# Designing an antibody Fv against a bacterial ribosomal protein

A surface that mixes charges, exposed backbone and greasy side chains poses a hard problem: a binder must cover the nonpolar parts while finding partners for the polar groups it strips of water. Here that surface belongs to the bacterial sigma 54 modulation protein / S30EA ribosomal protein.

Target sequence: MQVSFVQRQFNASDELKKLIEDKAERRFGHLLPDDSEIRVLLATEKAKTVFEVSVTTWGEIFKSQETTADLYPIIDVVFEKVERQIQKKKDMFQERRTGGRR

Starting Fv: VH: QVQLQESGPGLVKPSETLSVTCTVSGGPVIDPFISLGWIRQPPGKGLEWIGSIGSSGRPYYNPSLKSRVTISVDTSKNQFSLKLSSVTAADTAVYYCARKDFQFGSSPDDSGTSFISHWGQGTLVTVSS VL: DIQMTQSPSTLSASVGDSVTITCRASQSISSRLAWYQQKPGKAPKLLIYKASTLQSGVPSRFSGSGSGTEFTLTISSLQPDDFATYYCQQGYRFPYTFGQGTKLEIK

The predicted pose of the binder on its target:
């Protein structure tokens, strides 16, 4: 999987980018095929930060966005919301493979 | 149990389109945990990945071939196909279809992985006048 | 593109020897490396995936190791059936790429 950054009126440090990349690998590295794409949006709007994580995999897009005055606490919240969407879809695929019923 | 079998004309004239079809038995062509791909090998040479297609229907092509390659899936026949346009003698090769599986990792410390689990027998396509 | 470099290109050995084939990636691929065996006129056959996981039905004399940029395939106690060409392949990033191959020859 590959992480890309979109920055709009926001200049992320290399340290912040590495933090986000490490969290993506930890959250998604065991869940996502190698043809998966992760896009991170960092934008400034009216003195707040817009933070979005968008995962393209399995022919679908899984995303969550938050607007916050304090970015660092929200990073895990956004990743967790996206991970839950992906996990839910993975469970649906596995249910279909087992037949789902008898 | 899963078996892949290539079929195609064997001989193609320069500047024409090379076409090979892979028939899959014992498994689906559309599955979120698999992708289907094409690899070629010129006689006496190494392996070159051509491209692959997964359950999304979005193909991924080798940039060296991208403008000439089309991969498509026919779920009704359980087949997928390769088309390579504007061929030259350099495109003479054995063409393999392949199934790539994805295995989930069990934890954040156990990365998921993709690997080619099954290869077709291969079919030689010769580009010659 | 991630370049995969195998060494040696050709390796001569006798039945009963142990041999090691090396594969080097031009950038880190984590453990997303597979090894294939190919005999003349045949399709490649998967031996090892995830750098060190042995595919079902592959003899335990085959083993793999490494992560990041350097990987090895070891074949202990060579058998006549093991004389073939071996390829590594990275599954980390498109386009997928193979090493140029290592031909393991008898004697």
């Amino acid at each position: 999987m590959q992480v890309s950054f979109v920055q709009r009126q926001f200049n992320a440090s290399d340290e912040l980018k590495k933090l986000i990349e490490d969290k993506a690998e930890r959250r998604f590295g065991h869940l996502l095929p190698d043809d998966s794409e992760i896009r991170v949006l960092l934008a400034t709007e009216k003195a707040k930060t817009v933070f979005e994580v968008s995962v393209t995999t399995w022919g679908e897009i899984f995303k969550s966005q938050e607007t916050t005055a304090d970015l660092y606490p929200i990073i895990d919240v956004v990743f967790e919301k996206v991970e839950r969407q992906i996990q839910k879809k993975k469970d649906m695929f596995q249910e279909r493979r087992t037949g789902g019923r008898r | 149990q899963v078996q892949l079998q290539e079929s195609g004309p064997g001989l193609v004239k320069p500047s024409e389109t090379l076409s090979v079809t892979c028939t899959v038995s014992g498994g689906p062509v559309i599955d979120p945990f698999i992708s289907l791909g094409w690899i070629r090998q010129p006689p006496g040479k190494g392996l070159e990945w051509i491209g692959s297609i997964g359950s999304s229907g979005r193909p991924y092509y080798n940039p060296s071939l991208k403008s000439r390659v089309t991969i498509s899936v026919d779920t009704s026949k359980n087949q997928f196909s390769l088309k390579l346009s504007s061929v030259t003698a350099a495109d003479t090769a054995v063409y393999y279809c392949a199934r790539k599986d994805f295995q989930f990792g069990s934890s954040p410390d156990d990365s998921g992985t993709s690997f080619i689990s099954h290869w077709g027998q291969g079919t030689l396509v010769t580009v010659s006048s | 593109d991630i370049q995969m470099t195998q060494s040696p290109s050709t390796l001569s050995a006798s039945v009963g020897d142990s041999v090691t084939i090396t594969c080097r990636a031009s950038q880190s691929i984590s453990s997303r490396l597979a090894w294939y065996q190919q005999k003349p006129g045949k399709a490649p056959k998967l031996l090892i995936y995830k750098a060190s996981t042995l595919q079902s039905g592959v003899p335990s004399r085959f083993s793999g190791s490494g992560s990041g940029t350097e990987f090895t395939l070891t074949i202990s106690s060579l058998q006549p059936d093991d004389f073939a060409t071996y390829y590594c392949q990275q599954g980390y990033r498109f386009p997928y790429t193979f090493g140029q191959g290592t031909k393991l020859e008898i004697k």

The site centres on the target's G29–D35 loop, with E25, R26, K90, F93 and R97 on helices and W58 on another loop. Binder residues are marked VH or VL and numbered sequentially along each chain. All structures and binding outcomes here are computed, not measured. Each design alters the incumbent, the best design so far.

## Design 1: VH D to V at position 109, VL R to Q at position 32

Problem: VH D109 in CDR-H3 forms a salt bridge with target R26, while VL R32 in CDR-L1 grazes target E25 and G29. Briefly: what do these swaps do to predicted binding?

Solution: They impair it severely. No reliable pose emerges. Both swaps remove a charge near an opposite one on the target, a plausible cost, though their shares cannot be separated.

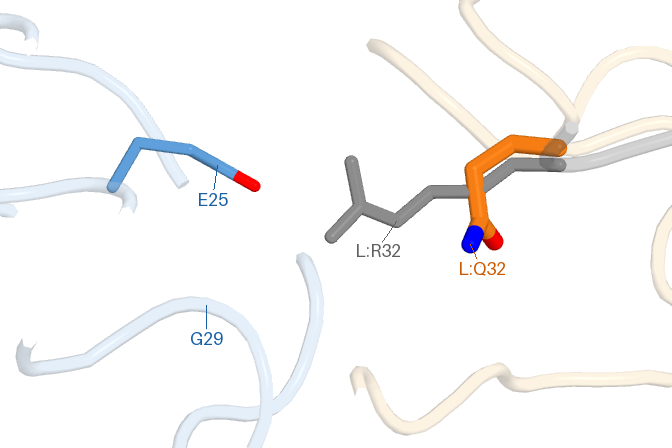
VL R to Q at position 32, laid onto the earlier pose near E25 and G29, with the old side chain gray, the new one orange and target residues blue. Here and below, any dashes link polar atoms that lie close in one sampled model; the text counts only contacts that most of the models share.

## Design 2: VH F to L at position 102

Problem: VH F102 in CDR-H3 rests against target L31, L32 and P33. Is the leucine variant predicted to bind more tightly than the incumbent?

Solution: No; predicted binding is far weaker. The model cannot place the Fv with confidence. Leucine is still hydrophobic, so the ring's size and flat shape probably matter.

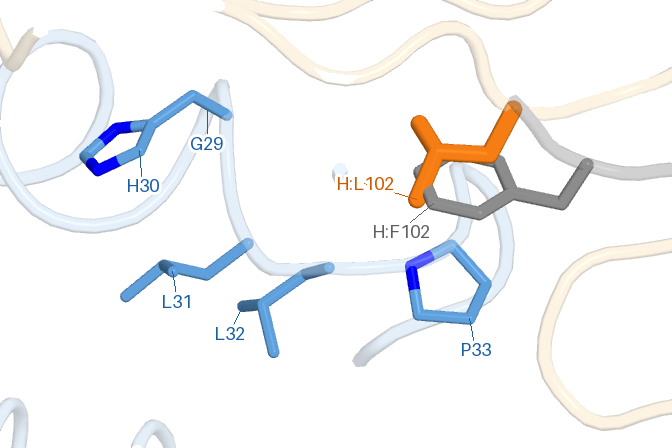
VH F to L at position 102, with target G29 through P33.

## Design 3: VH F to R at position 104

Problem: VH F104 in CDR-H3 lies against target L31, W58 and K90. Does arginine make this a weaker binder in the model?

Solution: Yes, weaker. The pose is uncertain, but a positive charge likely suits neither the nonpolar patch nor the neighbouring lysine.

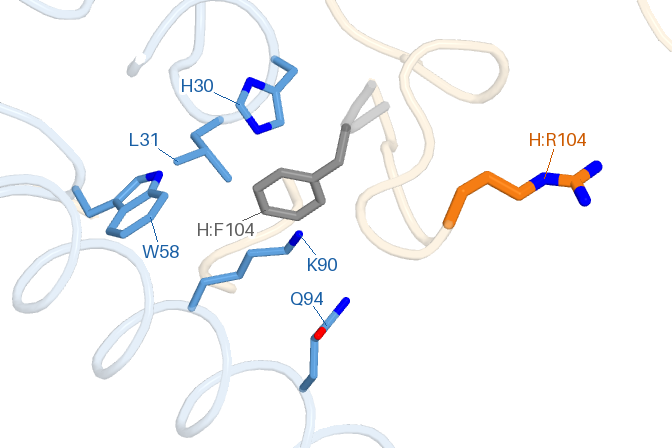
VH F to R at position 104, laid onto the earlier pose near target L31, W58 and K90.

## Design 4: VH F to W at position 104, VH D to S at position 110

Problem: VH F104 covers target L31, W58 and K90, and VH D110, also in CDR-H3, brushes target H30. Do these swaps weaken predicted binding?

Solution: No, it looks unaffected, and the incumbent stays. VH W104 hydrogen-bonds to the target's L31 backbone and meets W58, K90, F93 and Q94, while VH S110 remains peripheral. Elsewhere, VH G105 loses its backbone bond to target H30, and VH G112 switches from target G29 to H30. Gains and losses may cancel.

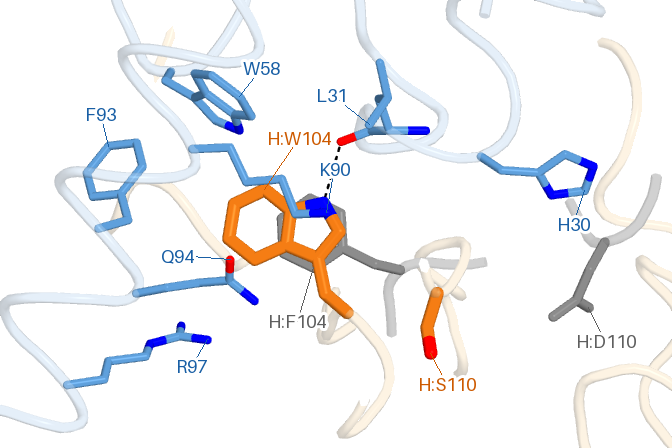
VH F to W at position 104 and D to S at position 110, with target H30, L31, W58, K90 and F93.

## Design 5: VH G to R at position 105, VH G to F at position 112

Problem: In CDR-H3, VH G105 and G112 make backbone-to-backbone hydrogen bonds with target H30 and G29, respectively. Do these swaps make the modelled association less stable?

Solution: Yes, much less stable. No trustworthy pose results. Bulky side chains may keep the backbones apart, though either swap could be responsible.

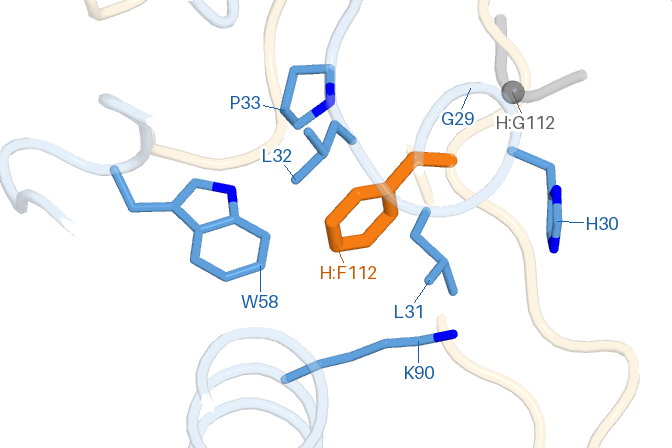
VH G to F at position 112, with target G29 through P33, W58 and K90.

## Design 6: VL G to K at position 91, VL Y to N at position 96

Problem: In CDR-L3, VL G91 skims target D34, while VL Y96 leans on it and hydrogen-bonds to it. Do these swaps compromise predicted binding relative to the incumbent?

Solution: No, the design matches it and is not kept. Both new residues touch target D34 only lightly. The tyrosine's bond may be dispensable, or the lysine's charge may compensate.

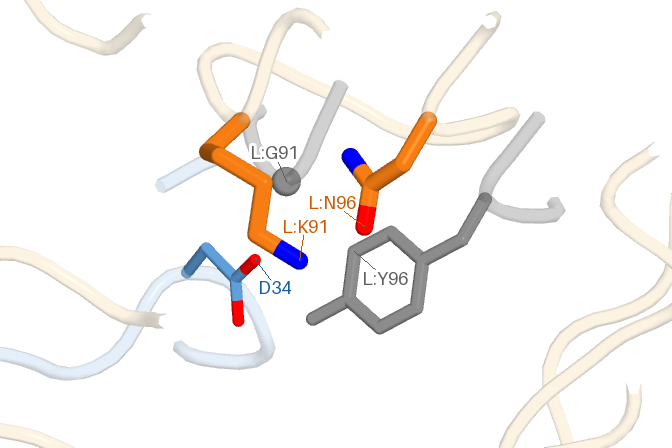
VL G to K at position 91 and Y to N at position 96, with target D34.

## Design 7: VH F to L at position 33

Problem: VH F33 in CDR-H1 sits against target F93 and R97. Briefly: what does leucine do to predicted binding?

Solution: It improves it, and this design becomes the incumbent. VH L33 contacts target W58 and R97. The smaller, branched side chain may fit better between the target's loop and helix.

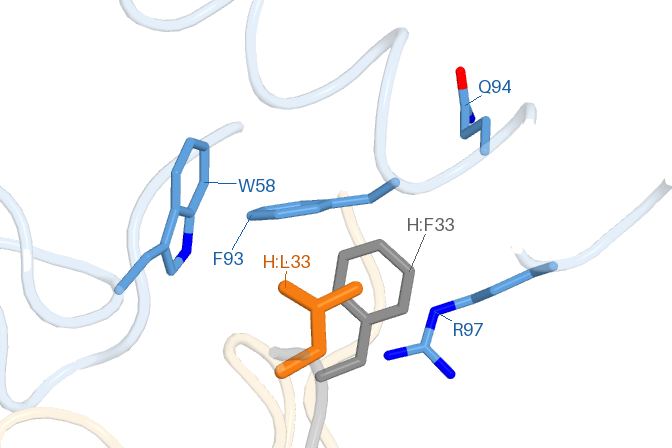
VH F to L at position 33, with target W58, F93, Q94 and R97.

## Design 8: VH F to Q at position 102, VL S to N at position 31

Problem: VH F102 covers target L31, L32 and P33, while VL S31 in CDR-L1 has no lasting target contact. Is this variant predicted to bind more tightly than the incumbent?

Solution: No; predicted binding is weaker. VH Q102 hydrogen-bonds to target W58 and the L31 backbone and lies against P33 and W58, while VL N31 stays clear. Despite gains elsewhere, VH D31 and L33 lose target R97, and VH Y60 loses its bond to target D35. Given design 2, the missing ring is the likelier cause.

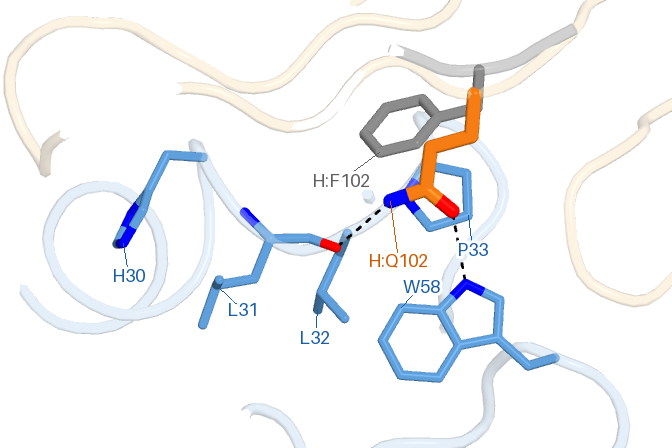
VH F to Q at position 102, with target H30 through P33 and W58.

## Design 9: VH G to S at position 112

Problem: VH G112 bonds backbone to backbone with target G29. Does serine make this a weaker binder in the model?

Solution: No, a stronger one, and it becomes the incumbent. VH S112 keeps that bond, adds hydrogen bonds to the backbone of target G29 and L32, and nestles against H30, although VH F102 loses target L31. A small hydroxyl side chain seems able to satisfy exposed backbone without crowding it.

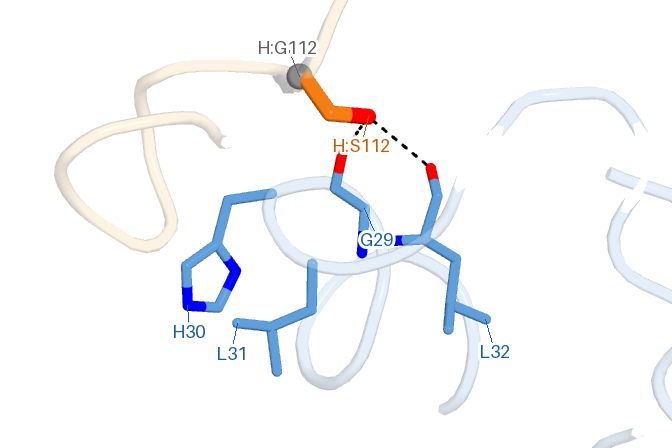
VH G to S at position 112, with target G29, H30, L31 and L32.

## Design 10: VH D to G at position 110, VL Y to R at position 96

Problem: VH D110 grazes target H30, and VL Y96 contacts and hydrogen-bonds to target D34. Do these swaps weaken predicted binding?

Solution: Yes, greatly. VL R96 forms a salt bridge with target D34, and VH G110 still grazes H30, so the contacts do not explain the loss. Glycine might loosen CDR-H3, or arginine might be costly to bury.

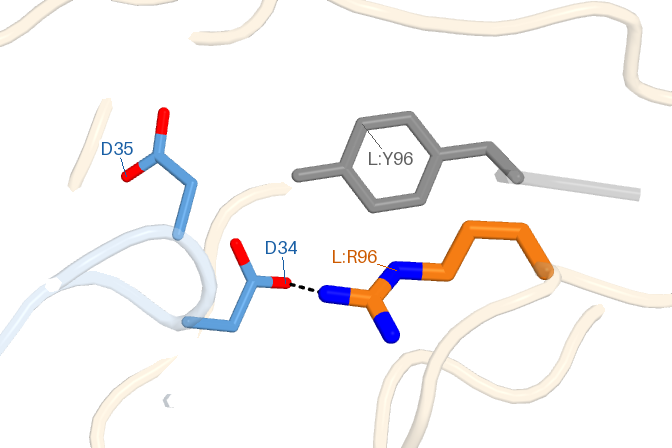
VL Y to R at position 96, with target D34 and D35.

## Design 11: VL R to W at position 93

Problem: VL R93 in CDR-L3 makes no persistent contact with the target. Does tryptophan make the modelled association less stable?

Solution: Yes, far less stable. VL W93 reaches target M1, but VL F94 loses target D35. The arginine may support the loop's shape or offer a helpful charge near target D34 and D35.

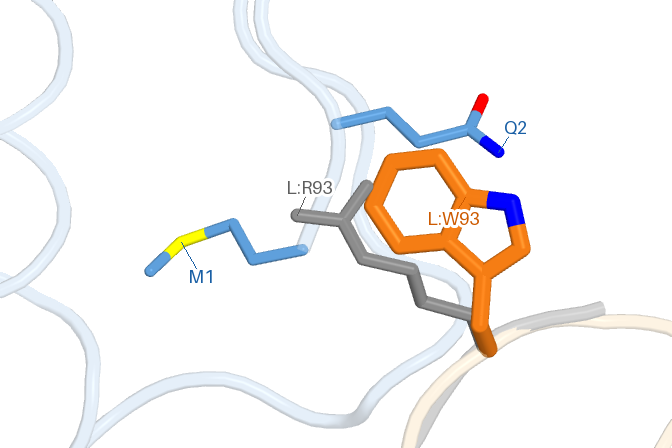
VL R to W at position 93, with target M1 and Q2.

## Design 12: VL F to Y at position 94, VL Y to T at position 96

Problem: In CDR-L3, VL F94 rests on target D35, and VL Y96 hydrogen-bonds to target D34. Do these swaps compromise predicted binding relative to the incumbent?

Solution: No, they are an improvement, and both are carried forward. VL Y94 spans target D34 and D35, VL T96 has no regular target contact, and the VH P32 backbone gains a hydrogen bond to target W58. The smaller threonine may make room for the new tyrosine, but the credit belongs to the pair.

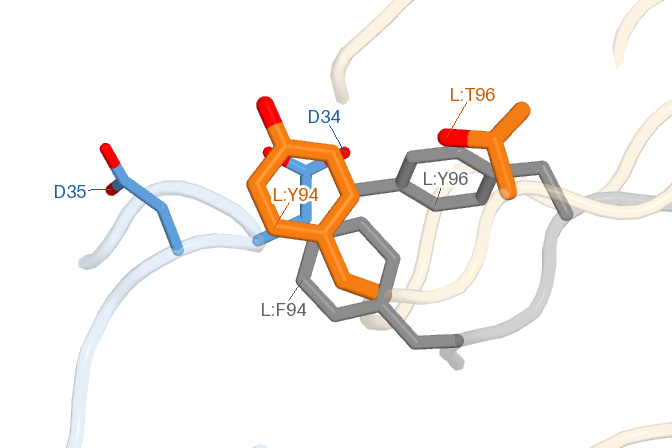
VL F to Y at position 94 and Y to T at position 96, with target D34 and D35.

## Design 13: VH S to T at position 114, VL R to N at position 93

Problem: In the incumbent, VH S114 in CDR-H3 brushes target P33 and D34, and VL R93 brushes target Q2 and D34. Briefly: what do these swaps do to predicted binding?

Solution: They impair it severely. The model finds no dependable pose. Design 11 casts suspicion on losing the arginine, but this pair alone cannot settle it.

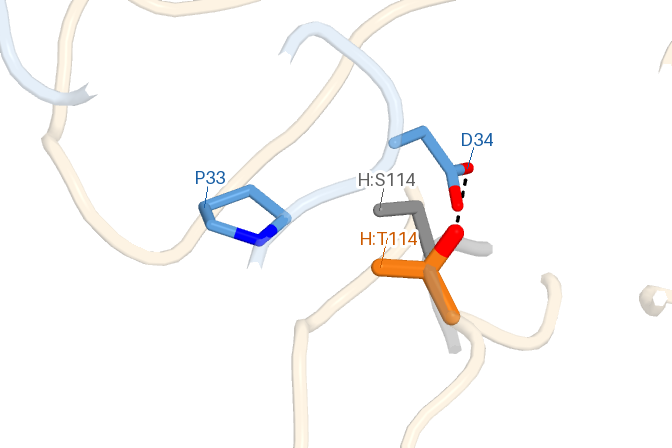
VH S to T at position 114, with target P33 and D34.

## Design 14: VL Y to M at position 92

Problem: VL Y92 in CDR-L3 lies against target M1. Is the methionine variant predicted to bind more tightly than the incumbent?

Solution: No, predicted binding is essentially unchanged, so the incumbent stays. VL M92 only skims target M1, E25 and D34, and VH L33 loses target F93. The contact with the target's terminus probably contributes little.

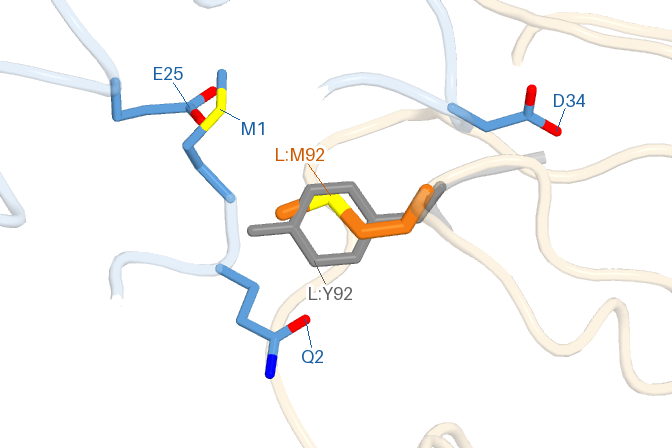
VL Y to M at position 92, with target M1, Q2, E25 and D34.

## Design 15: VH S to T at position 114

Problem: VH S114 lightly touches target P33 and D34. Does threonine alone make this a weaker binder in the model?

Solution: No, predicted binding is about the same, and the swap is not kept. VH T114 settles against target D34, and VH D109 regains its salt bridge with target R26, to no net benefit. Since threonine is tolerated, design 13's loss probably stems from removing VL R93.

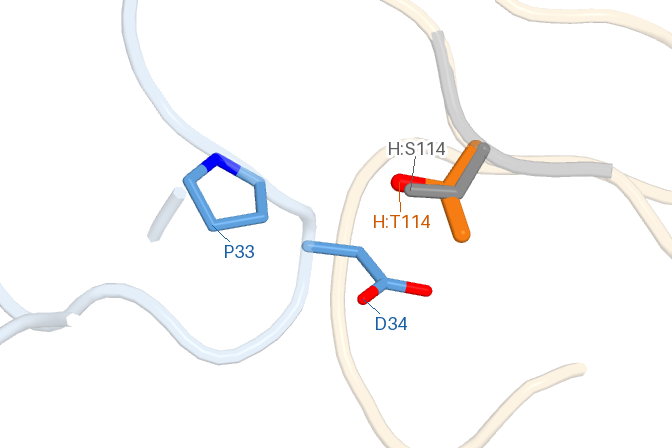
VH S to T at position 114, with target P33 and D34.

## The resulting Fv

The best is design 12, which carries VH L33, VH S112, VL Y94 and VL T96. It is predicted to bind far better than the start, with a confidently modelled interface.

Final sequence: VH: QVQLQESGPGLVKPSETLSVTCTVSGGPVIDPLISLGWIRQPPGKGLEWIGSIGSSGRPYYNPSLKSRVTISVDTSKNQFSLKLSSVTAADTAVYYCARKDFQFGSSPDDSSTSFISHWGQGTLVTVSS VL: DIQMTQSPSTLSASVGDSVTITCRASQSISSRLAWYQQKPGKAPKLLIYKASTLQSGVPSRFSGSGSGTEFTLTISSLQPDDFATYYCQQGYRYPTTFGQGTKLEIK

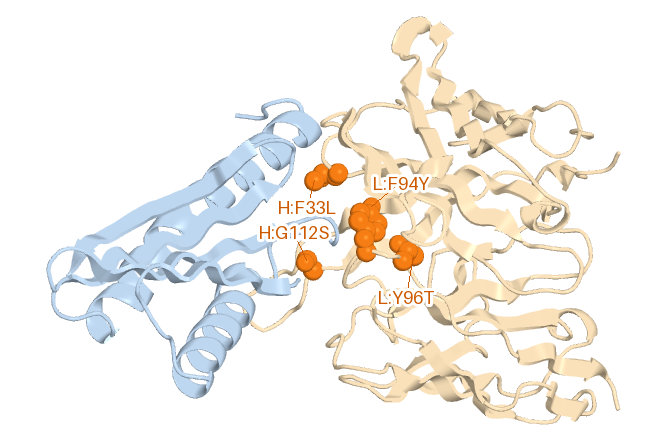
The final complex, with the target pale blue, the binder pale orange and side chains that differ from the start as orange spheres.

## What this target wants

The predictions favor aromatic rings at VH 102, against target L32 and P33, and at VH 104, against target L31, W58, K90 and F93. At VH 33, beside target F93 and R97, they prefer leucine to phenylalanine. Along the target's G29–L32 backbone, they favor small residues: serine at VH 112, with glycine retained at VH 105.

Around this core, the final model pairs VH D31 with target R97, VH R58 with E37, VH K100 with D34 and VL R32 with E25. VH Y60 and VL Y94 cover the target's acidic loop, the latter favored together with threonine at VL 96.

The predictions argue against losing the ring at VH 102, placing arginine at VH 104, enlarging both CDR-H3 glycines, or neutralizing VH D109 and VL R32 together. They also favor keeping VL R93 despite its slight contact, and show that a new salt bridge or hydrogen bond need not improve a design.